The binder covers a patch of the response regulator MprA, from the Terrabacteria group, where nonpolar side chains lie among charged ones on helices and nearby strands. An aspartate-rich loop borders the patch, as does a loop carrying a phenylalanine.

The target sequence is: MPDDDVLAFADLRMDLATREVTRGARRVELTRTEFTLLEMFLAHPRQVLTREQILKAVWGFDFEPSSNSLDVYVMYLRRKTEAGGEPRLVHTVRGVGYALRAGGEG

The starting design, a two-helix minibinder of 70 residues, is: SLEKLKENLEWQLEFFLGSVKQVLKSTKGKSPEEKKKRIKVHLERAKERIEKVLDQFVAEEKKEEAKENQ

This is the structural model for those sequences.
């Protein structure tokens, strides 16, 4: 698993050139929106990102989904990145937003 | 509004900066040419996001103009 063209955190890898995403050896199929959402988390590992920061970065100017839509996309992302029984990486920070963290970090 | 546009673009640049920081970590020991190649991929992603934001801004301004002409 080379570090050549990828954003990586723990065993999660994203190749921006090919748009391939893997969790360990398992390929993860993401929609375009889910891809950009994960890309943002991987660009700021361990950083707590507010709901507004995520919505602006992923959904753009003035066409923002409701806050429910962000929670739904995070749910989709969790399901897909955890489908093989893998530990949670996208963590809720209650009242603030979400953060990419390795298990056991809290 | 222009203030909302500025705030969104500032965050898009912060998104790009975060990506570059990760690229520099993942390309430690690689040639300058390889580092440039990696950063250019992230630059193209940022360009795509910024173009979307600018298109959305133009569309929203046209909606406001139409409302003013009612």
């Amino acid at each position: 698993m080379p570090d050549d063209d990828v954003l990586a955190f723990a065993d999660l890898r994203m190749d921006l050139a090919t748009r391939e995403v893997t969790r360990g050896a398992r390929r993860v199929e993401l929609t375009r929106t889910e891809f950009t959402l994960l890309e943002m988390f991987l660009a700021h590992p361990r950083q707590v990102l507010t709901r507004e920061q995520i919505l602006k970065a992923v959904w753009g100017f003035d066409f923002e989904p409701s806050s429910n839509s962000l929670d739904v996309y995070v749910m989709y992302l969790r399901r897909k990145t955890e489908a093989g029984g893998e530990p949670r990486l996208v963590h809720t920070v209650r009242g603030v937003g979400y953060a990419l963290r390795a298990g056991g970090e809290g | 509004s222009l203030e909302k546009l500025k705030e969104n673009l500032e965050w898009q640049l912060e998104f790009f900066l975060g990506s570059v920081k990760q690229v520099l970590k993942s390309t430690k020991g690689k040639s300058p040419e390889e580092k440039k190649k990696r950063i250019k991929v992230h630059l193209e992603r940022a360009k795509e996001r910024i173009e979307k934001v600018l298109d959305q801004f133009v569309a929203e301004e046209k909606k406001e103009e139409a409302k003013e002409n009612q």

All structures and changes in binding described here are predictions, not measurements. Each variant mutates the parent sequence, meaning the best design so far, and residues belong to the binder unless marked as the target's.

What happens with Gln22→Met, where the glutamine rests against target Leu7, Ala43 and Pro45? Computed binding drops sharply, and the binder can no longer be placed reliably. Although these neighbors are nonpolar, the site may need glutamine's shape or polar tip.

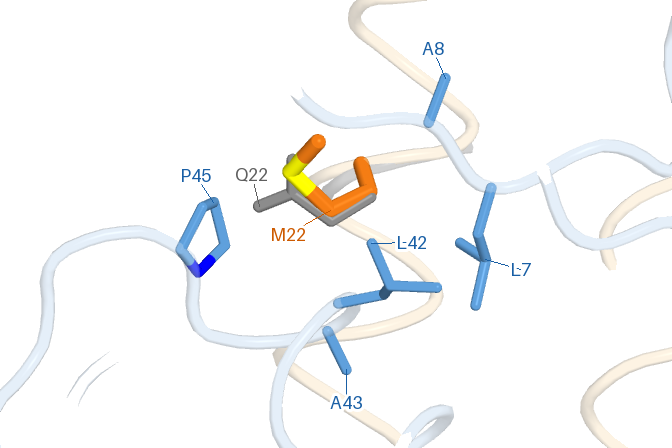
Gln22→Met, with the old side chain gray, the new one orange, and target residues including Leu7, Ala43 and Pro45 blue. Only one of the repeated predictions is pictured each time, with dashes for its possible hydrogen bonds; some don't hold up in repeat predictions, and the text doesn't count them.

How about Leu13→Phe with Gly18→Ala, when Leu13 has no steady target contact and Gly18 only grazes target Ala43 and His44? The modelled interface improves, and this becomes the parent sequence. Ala18 now nestles against both residues, while elsewhere some backbone hydrogen bonds disappear and other contacts form. Its methyl group plausibly fills a gap and steadies the helix, though either mutation could be responsible.

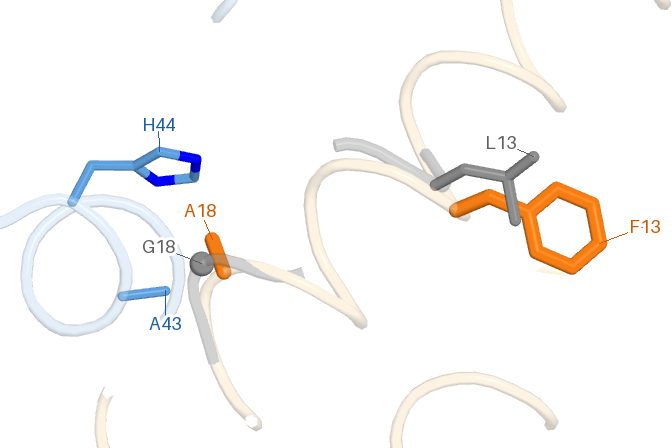
Gly18→Ala and Leu13→Phe, with target Ala43 and His44.

Does Ala66→Lys matter, at a second-helix position with no lasting target contact? Computed binding is essentially unchanged, and the parent sequence stays. A few polar contacts shift elsewhere, but the lysine finds no partner either.

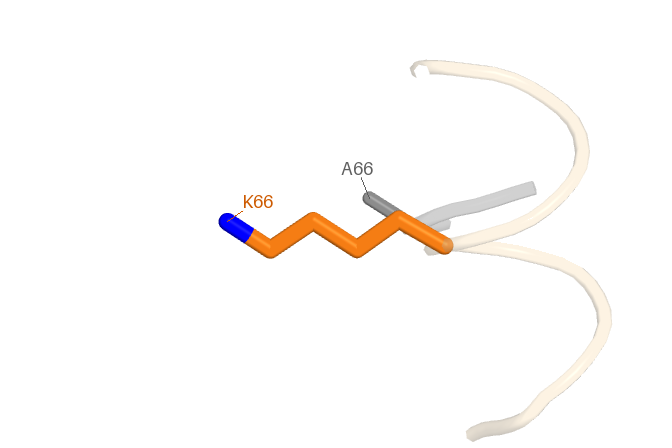
Ala66→Lys, with the old binder overlaid on the new pose and no target residue nearby.

What if Leu5→Tyr, Phe15→Tyr and Arg38→Leu come together? Leu5 touches target Phe61, Phe15 sits among target Glu39, Met40, Ala43 and Ala57, and Arg38 meets target Asp4 and Asp5. The calculation strongly disfavors this variant, yielding no dependable arrangement. A buried hydroxyl at position 15 or lost charge beside the aspartates could be to blame.

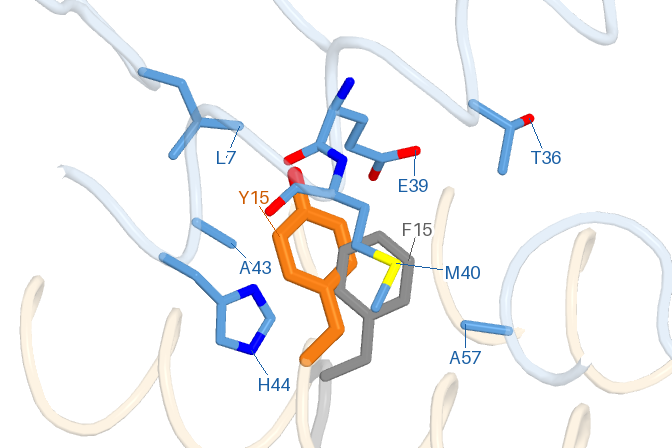
Phe15→Tyr in the parent's pose, among target Glu39, Met40, Ala43 and Ala57.

And Trp11→Val, Arg38→His and Ala66→Lys? Trp11 leans on target Gln53, Arg38 touches target Asp4 and hydrogen-bonds to the backbone of target Asp5, and Ala66 has no partner. The set is predicted to boost binding, and all three are carried forward. Val11 lies against target Lys56 and Ala57, while His38 hydrogen-bonds to both aspartates. Since Lys66 alone changes little, a better fit at 11 or 38 is the likelier cause.

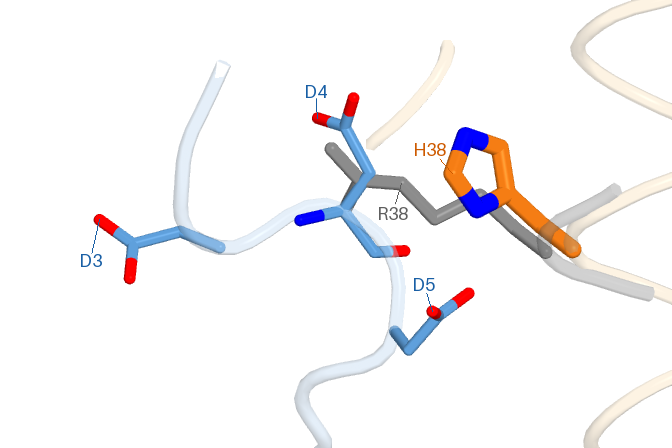
Arg38→His beside target Asp3, Asp4 and Asp5.

How do Val11→Lys, Ala18→Lys and Lys52→Asn fare? Val11 contacts target Lys56 and Ala57, Ala18 contacts target Ala43 and His44, and Lys52 hydrogen-bonds to the backbone of target Val58. The modelled interface deteriorates severely, leaving no credible placement. Lysine may be too large at 18, or repelled at 11 by target Lys56.

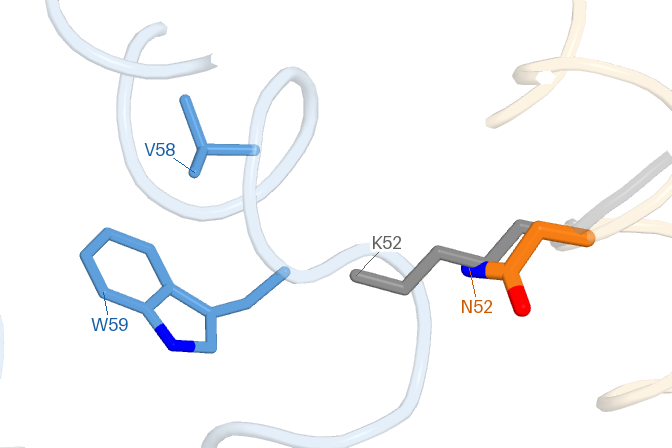
Lys52→Asn in the parent's pose, near target Val58 and Trp59.

What follows from His42→Phe with Arg45→Asp? His42 lies on target Leu7 and Leu16. Arg45, though near the like-charged target Arg19, rests on target Phe35, hydrogen-bonds to target Thr36 and forms a salt bridge with target Glu39. The pair is predicted to be highly damaging, and the complex becomes uncertain. Aspartate would probably repel that glutamate, although the phenylalanine may contribute.

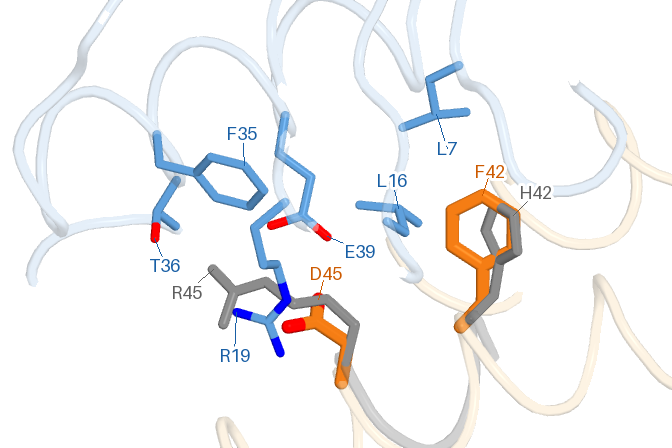
Arg45→Asp and His42→Phe in the parent's pose, with target Leu7, Leu16, Thr36 and Glu39.

What about Ser19→Asp, Val23→Tyr and Arg45→Ile? Ser19 brushes target Leu7, Leu16 and Ala43, Val23 just reaches target Asp4, and Arg45 pairs with target Glu39. Computed binding falls steeply, with no trustworthy structure. Isoleucine cannot supply arginine's polar bonds, and a charge at 19 may suit its nonpolar surroundings poorly.

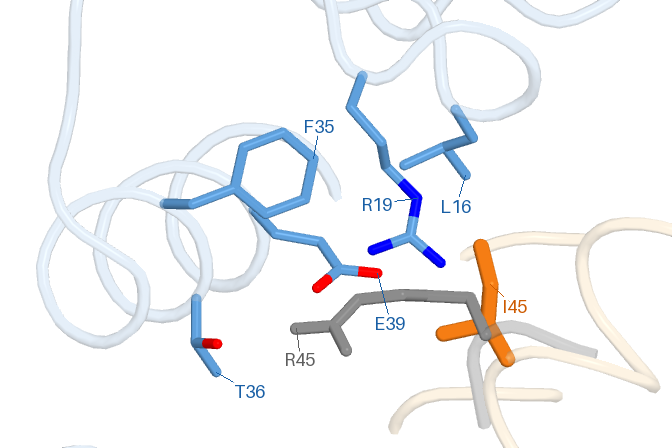
Arg45→Ile in the parent's pose, near target Phe35, Thr36 and Glu39.

What does the charge reversal Glu14→Lys do, where the glutamate has no steady hold on the target? It is favored by the calculation and joins the parent sequence. The contacts do not explain why: Lys14 gains none, and Glu7 and His38 each lose a polar interaction. Longer-range attraction to the acidic parts of the target is one possibility.

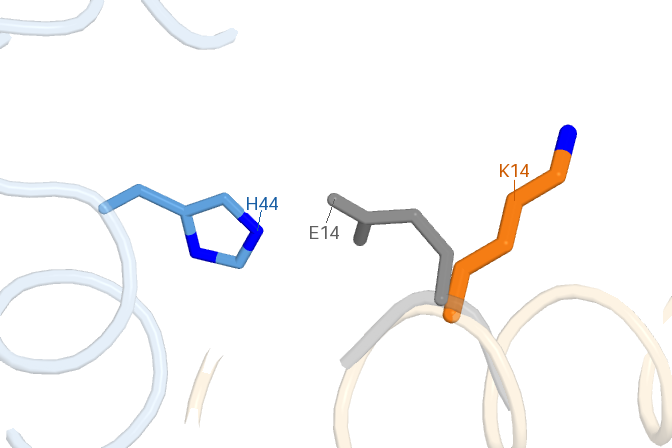
Glu14→Lys near target His44.

How does Lys52→Asn behave alone, given the lysine's hydrogen bond to the backbone of target Val58? It is predicted to be tolerated, without gain, and is not kept. Asn52 loses the bond, suggesting that it is dispensable and that the lysines at 11 or 18 drive the earlier triple mutation's decline.

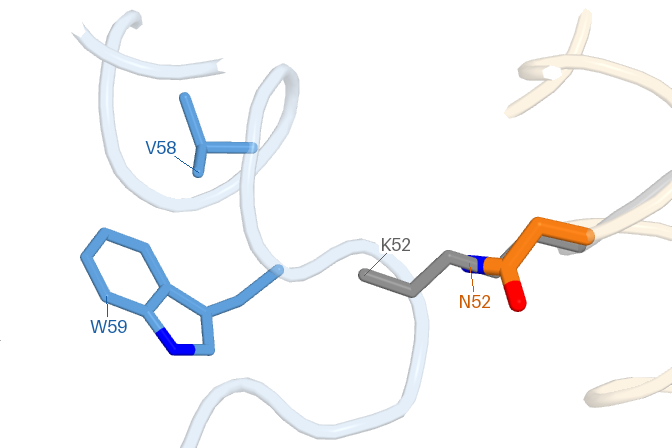
Lys52→Asn beside target Val58 and Trp59.

What comes of Arg45→Glu by itself, at the position engaging target Phe35, Thr36 and Glu39? It is predicted to diminish binding greatly, and no convincing complex emerges. With this position isolated, repulsion from target Glu39 and the lost salt bridge appear to outweigh any attraction to target Arg19.

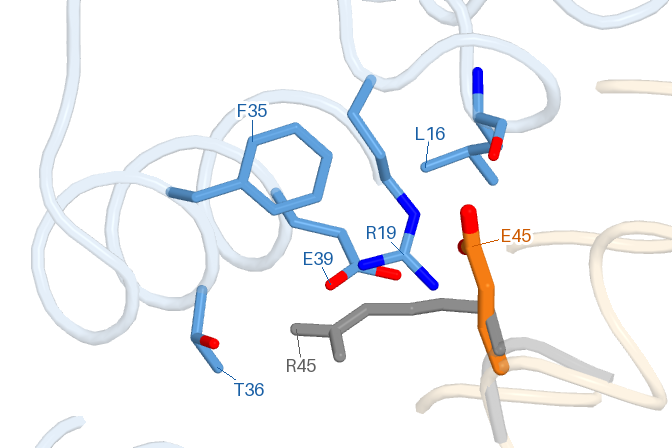
Arg45→Glu in the parent's pose, with target Arg19, Phe35, Thr36 and Glu39.

Where do Ala18→Val, Val23→Tyr and Arg45→Asn lead? Ala18 adjoins target Ala43 and His44, Val23 now lacks a steady partner, and Arg45 bridges to target Glu39. The variant is heavily disfavored by the calculation, its placement unresolved. Asparagine is probably too short to replace arginine, and valine may crowd position 18.

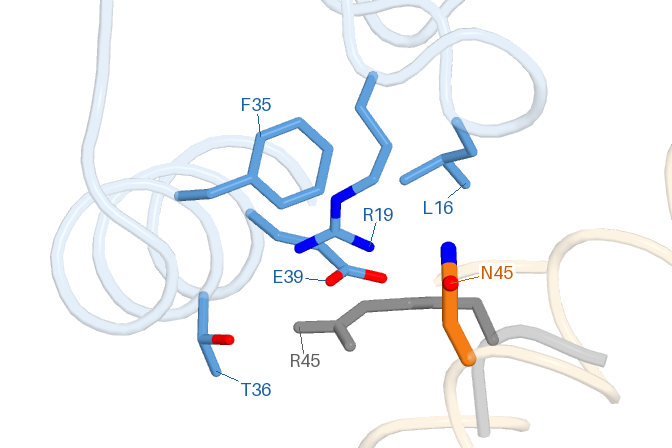
Arg45→Asn near target Phe35, Thr36 and Glu39.

And if Gln22→Val accompanies Arg45→Gln, changing the residues facing target Leu7, Ala43 and Pro45 and target Phe35, Thr36 and Glu39, respectively? Computed binding goes far down, with no reliable contacts to inspect. Neutral glutamine cannot form the salt bridge, but both positions are sensitive alone, so either may account for it.

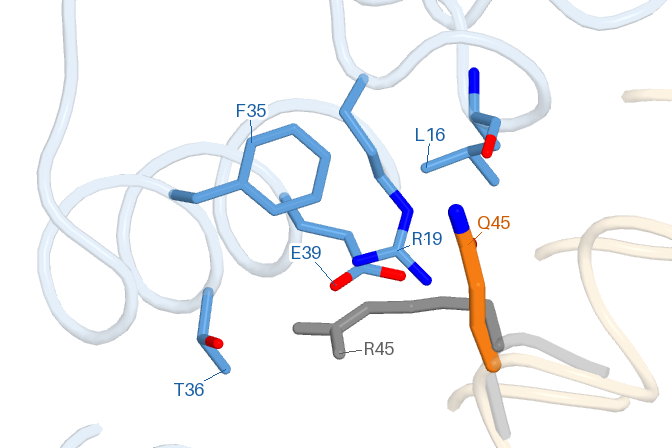
Arg45→Gln in the parent's pose, facing target Phe35, Thr36 and Glu39.

Does Val23→Asn make a difference, replacing a side chain without a regular target partner? Computed binding holds level, so the valine stays. Asn23 adds a hydrogen bond to the backbone of target Asp4, which perhaps only repays the cost of displacing water.

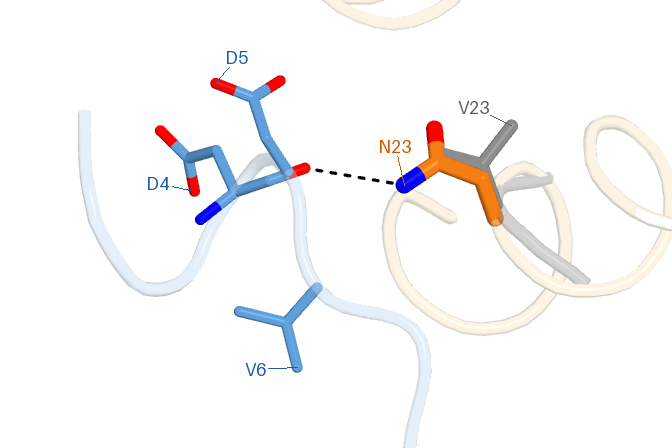
Val23→Asn beside target Asp4, Asp5 and Val6.

What of Val11→Asn, where the valine sits against target Lys56 and Ala57? The calculation has no clear preference, and the parent sequence is retained. Asn11 only skims target Lys56, while Glu7 regains a salt bridge to that lysine and other polar contacts lapse. Close nonpolar packing here seems optional.

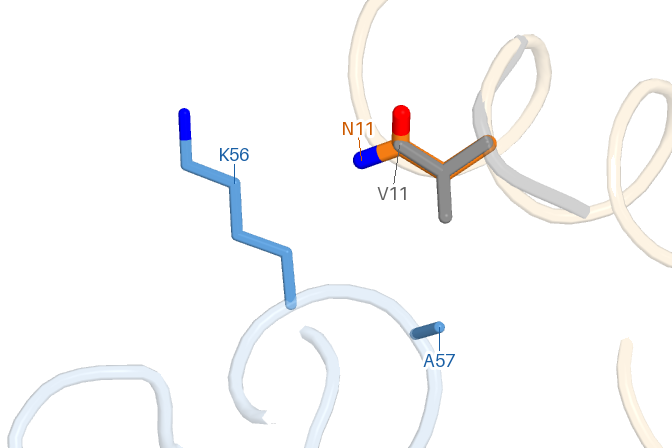
Val11→Asn with target Lys56 and Ala57.

How do Asn8→Leu, Ala18→Glu and Arg45→Asp combine? Asn8 lies along target Gly60 and Phe61, Ala18 meets target Ala43 and His44, and Arg45 holds target Thr36 and Glu39. The modelled interface deteriorates badly and has no well-defined geometry. An acid at 45 may be enough to explain this, leaving the other mutations' effects unknown.

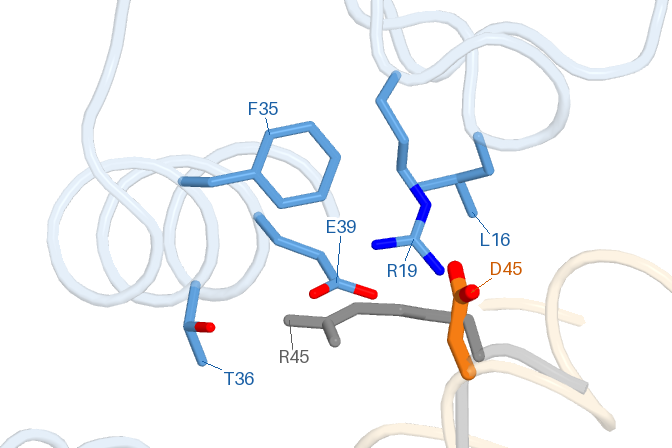
Arg45→Asp in the parent's pose, near target Phe35, Thr36 and Glu39.

What results from Gln22→Asp with His42→Phe, when both original residues touch target Leu7? They are predicted to be very damaging, with no settled position for the binder. Aspartate may bring charge into a nonpolar spot, and phenylalanine may overfill histidine's space, but their effects cannot be separated.

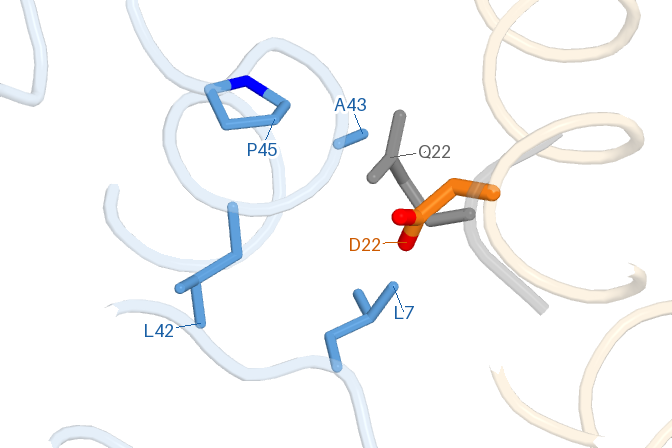
Gln22→Asp in the parent's pose, with target Leu7, Leu42, Ala43 and Pro45.

What is the effect of Ser26→Trp, where the serine lightly contacts target Asp4 and Val6? Computed binding stays about the same, and the mutation is not adopted. Trp26 reaches target Ala8, a contact perhaps too peripheral to matter.

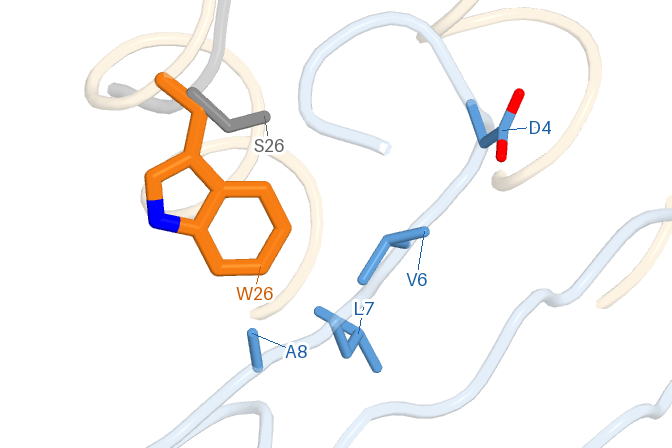
Ser26→Trp near target Asp4, Val6, Leu7 and Ala8.

How does a variant with Asn8→Leu, His42→Phe and Arg45→Asp compare? Asn8 touches target Gly60 and Phe61, His42 covers target Leu7 and Leu16, and Arg45 pairs with target Glu39. It is strongly disfavored by the calculation, which cannot place it with any certainty. Losing Arg45 is again a likely cause.

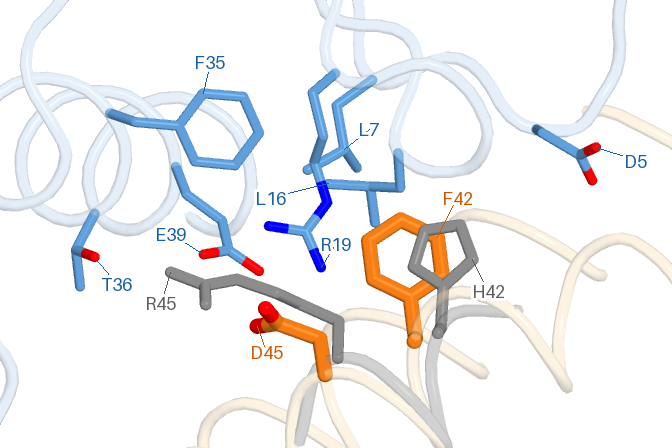
Arg45→Asp and His42→Phe in the parent's pose, among target Leu7, Leu16, Phe35 and Glu39.

The best design carries Trp11→Val, Leu13→Phe, Glu14→Lys, Gly18→Ala, Arg38→His and Ala66→Lys. Its predicted binding is far better than the starting design's, and its interface is modelled with confidence.

Its sequence is: SLEKLKENLEVQFKFFLASVKQVLKSTKGKSPEEKKKHIKVHLERAKERIEKVLDQFVAEEKKEEKKENQ

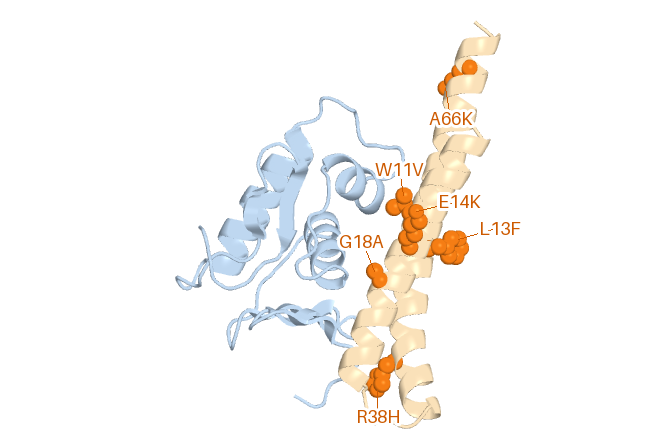
The final complex, with the target pale blue, the binder pale orange and the mutated side chains as orange spheres.

The predictions most clearly favor keeping arginine at 45, long and positive enough to engage target Phe35, Thr36 and Glu39, and glutamine at 22, against target Leu7, Ala43 and Pro45. On evidence from combined mutations only, they also favor a small alanine at 18, phenylalanine at 15, histidine at 42 on the target's leucines, and a hydrogen-bonding residue such as histidine at 38 by the aspartate loop. Lysine is preferred to glutamate at 14, while valine and asparagine both serve at 11. In the model, Leu5, Asn8, Val53, Gln56 and Phe57 gather around target Phe61, though none is tested alone.

The calculations argue against an acid at 45, methionine at 22 and, less directly, other replacements at those sites or larger residues at 18. Added contacts at 23 and 26 bring no predicted gain.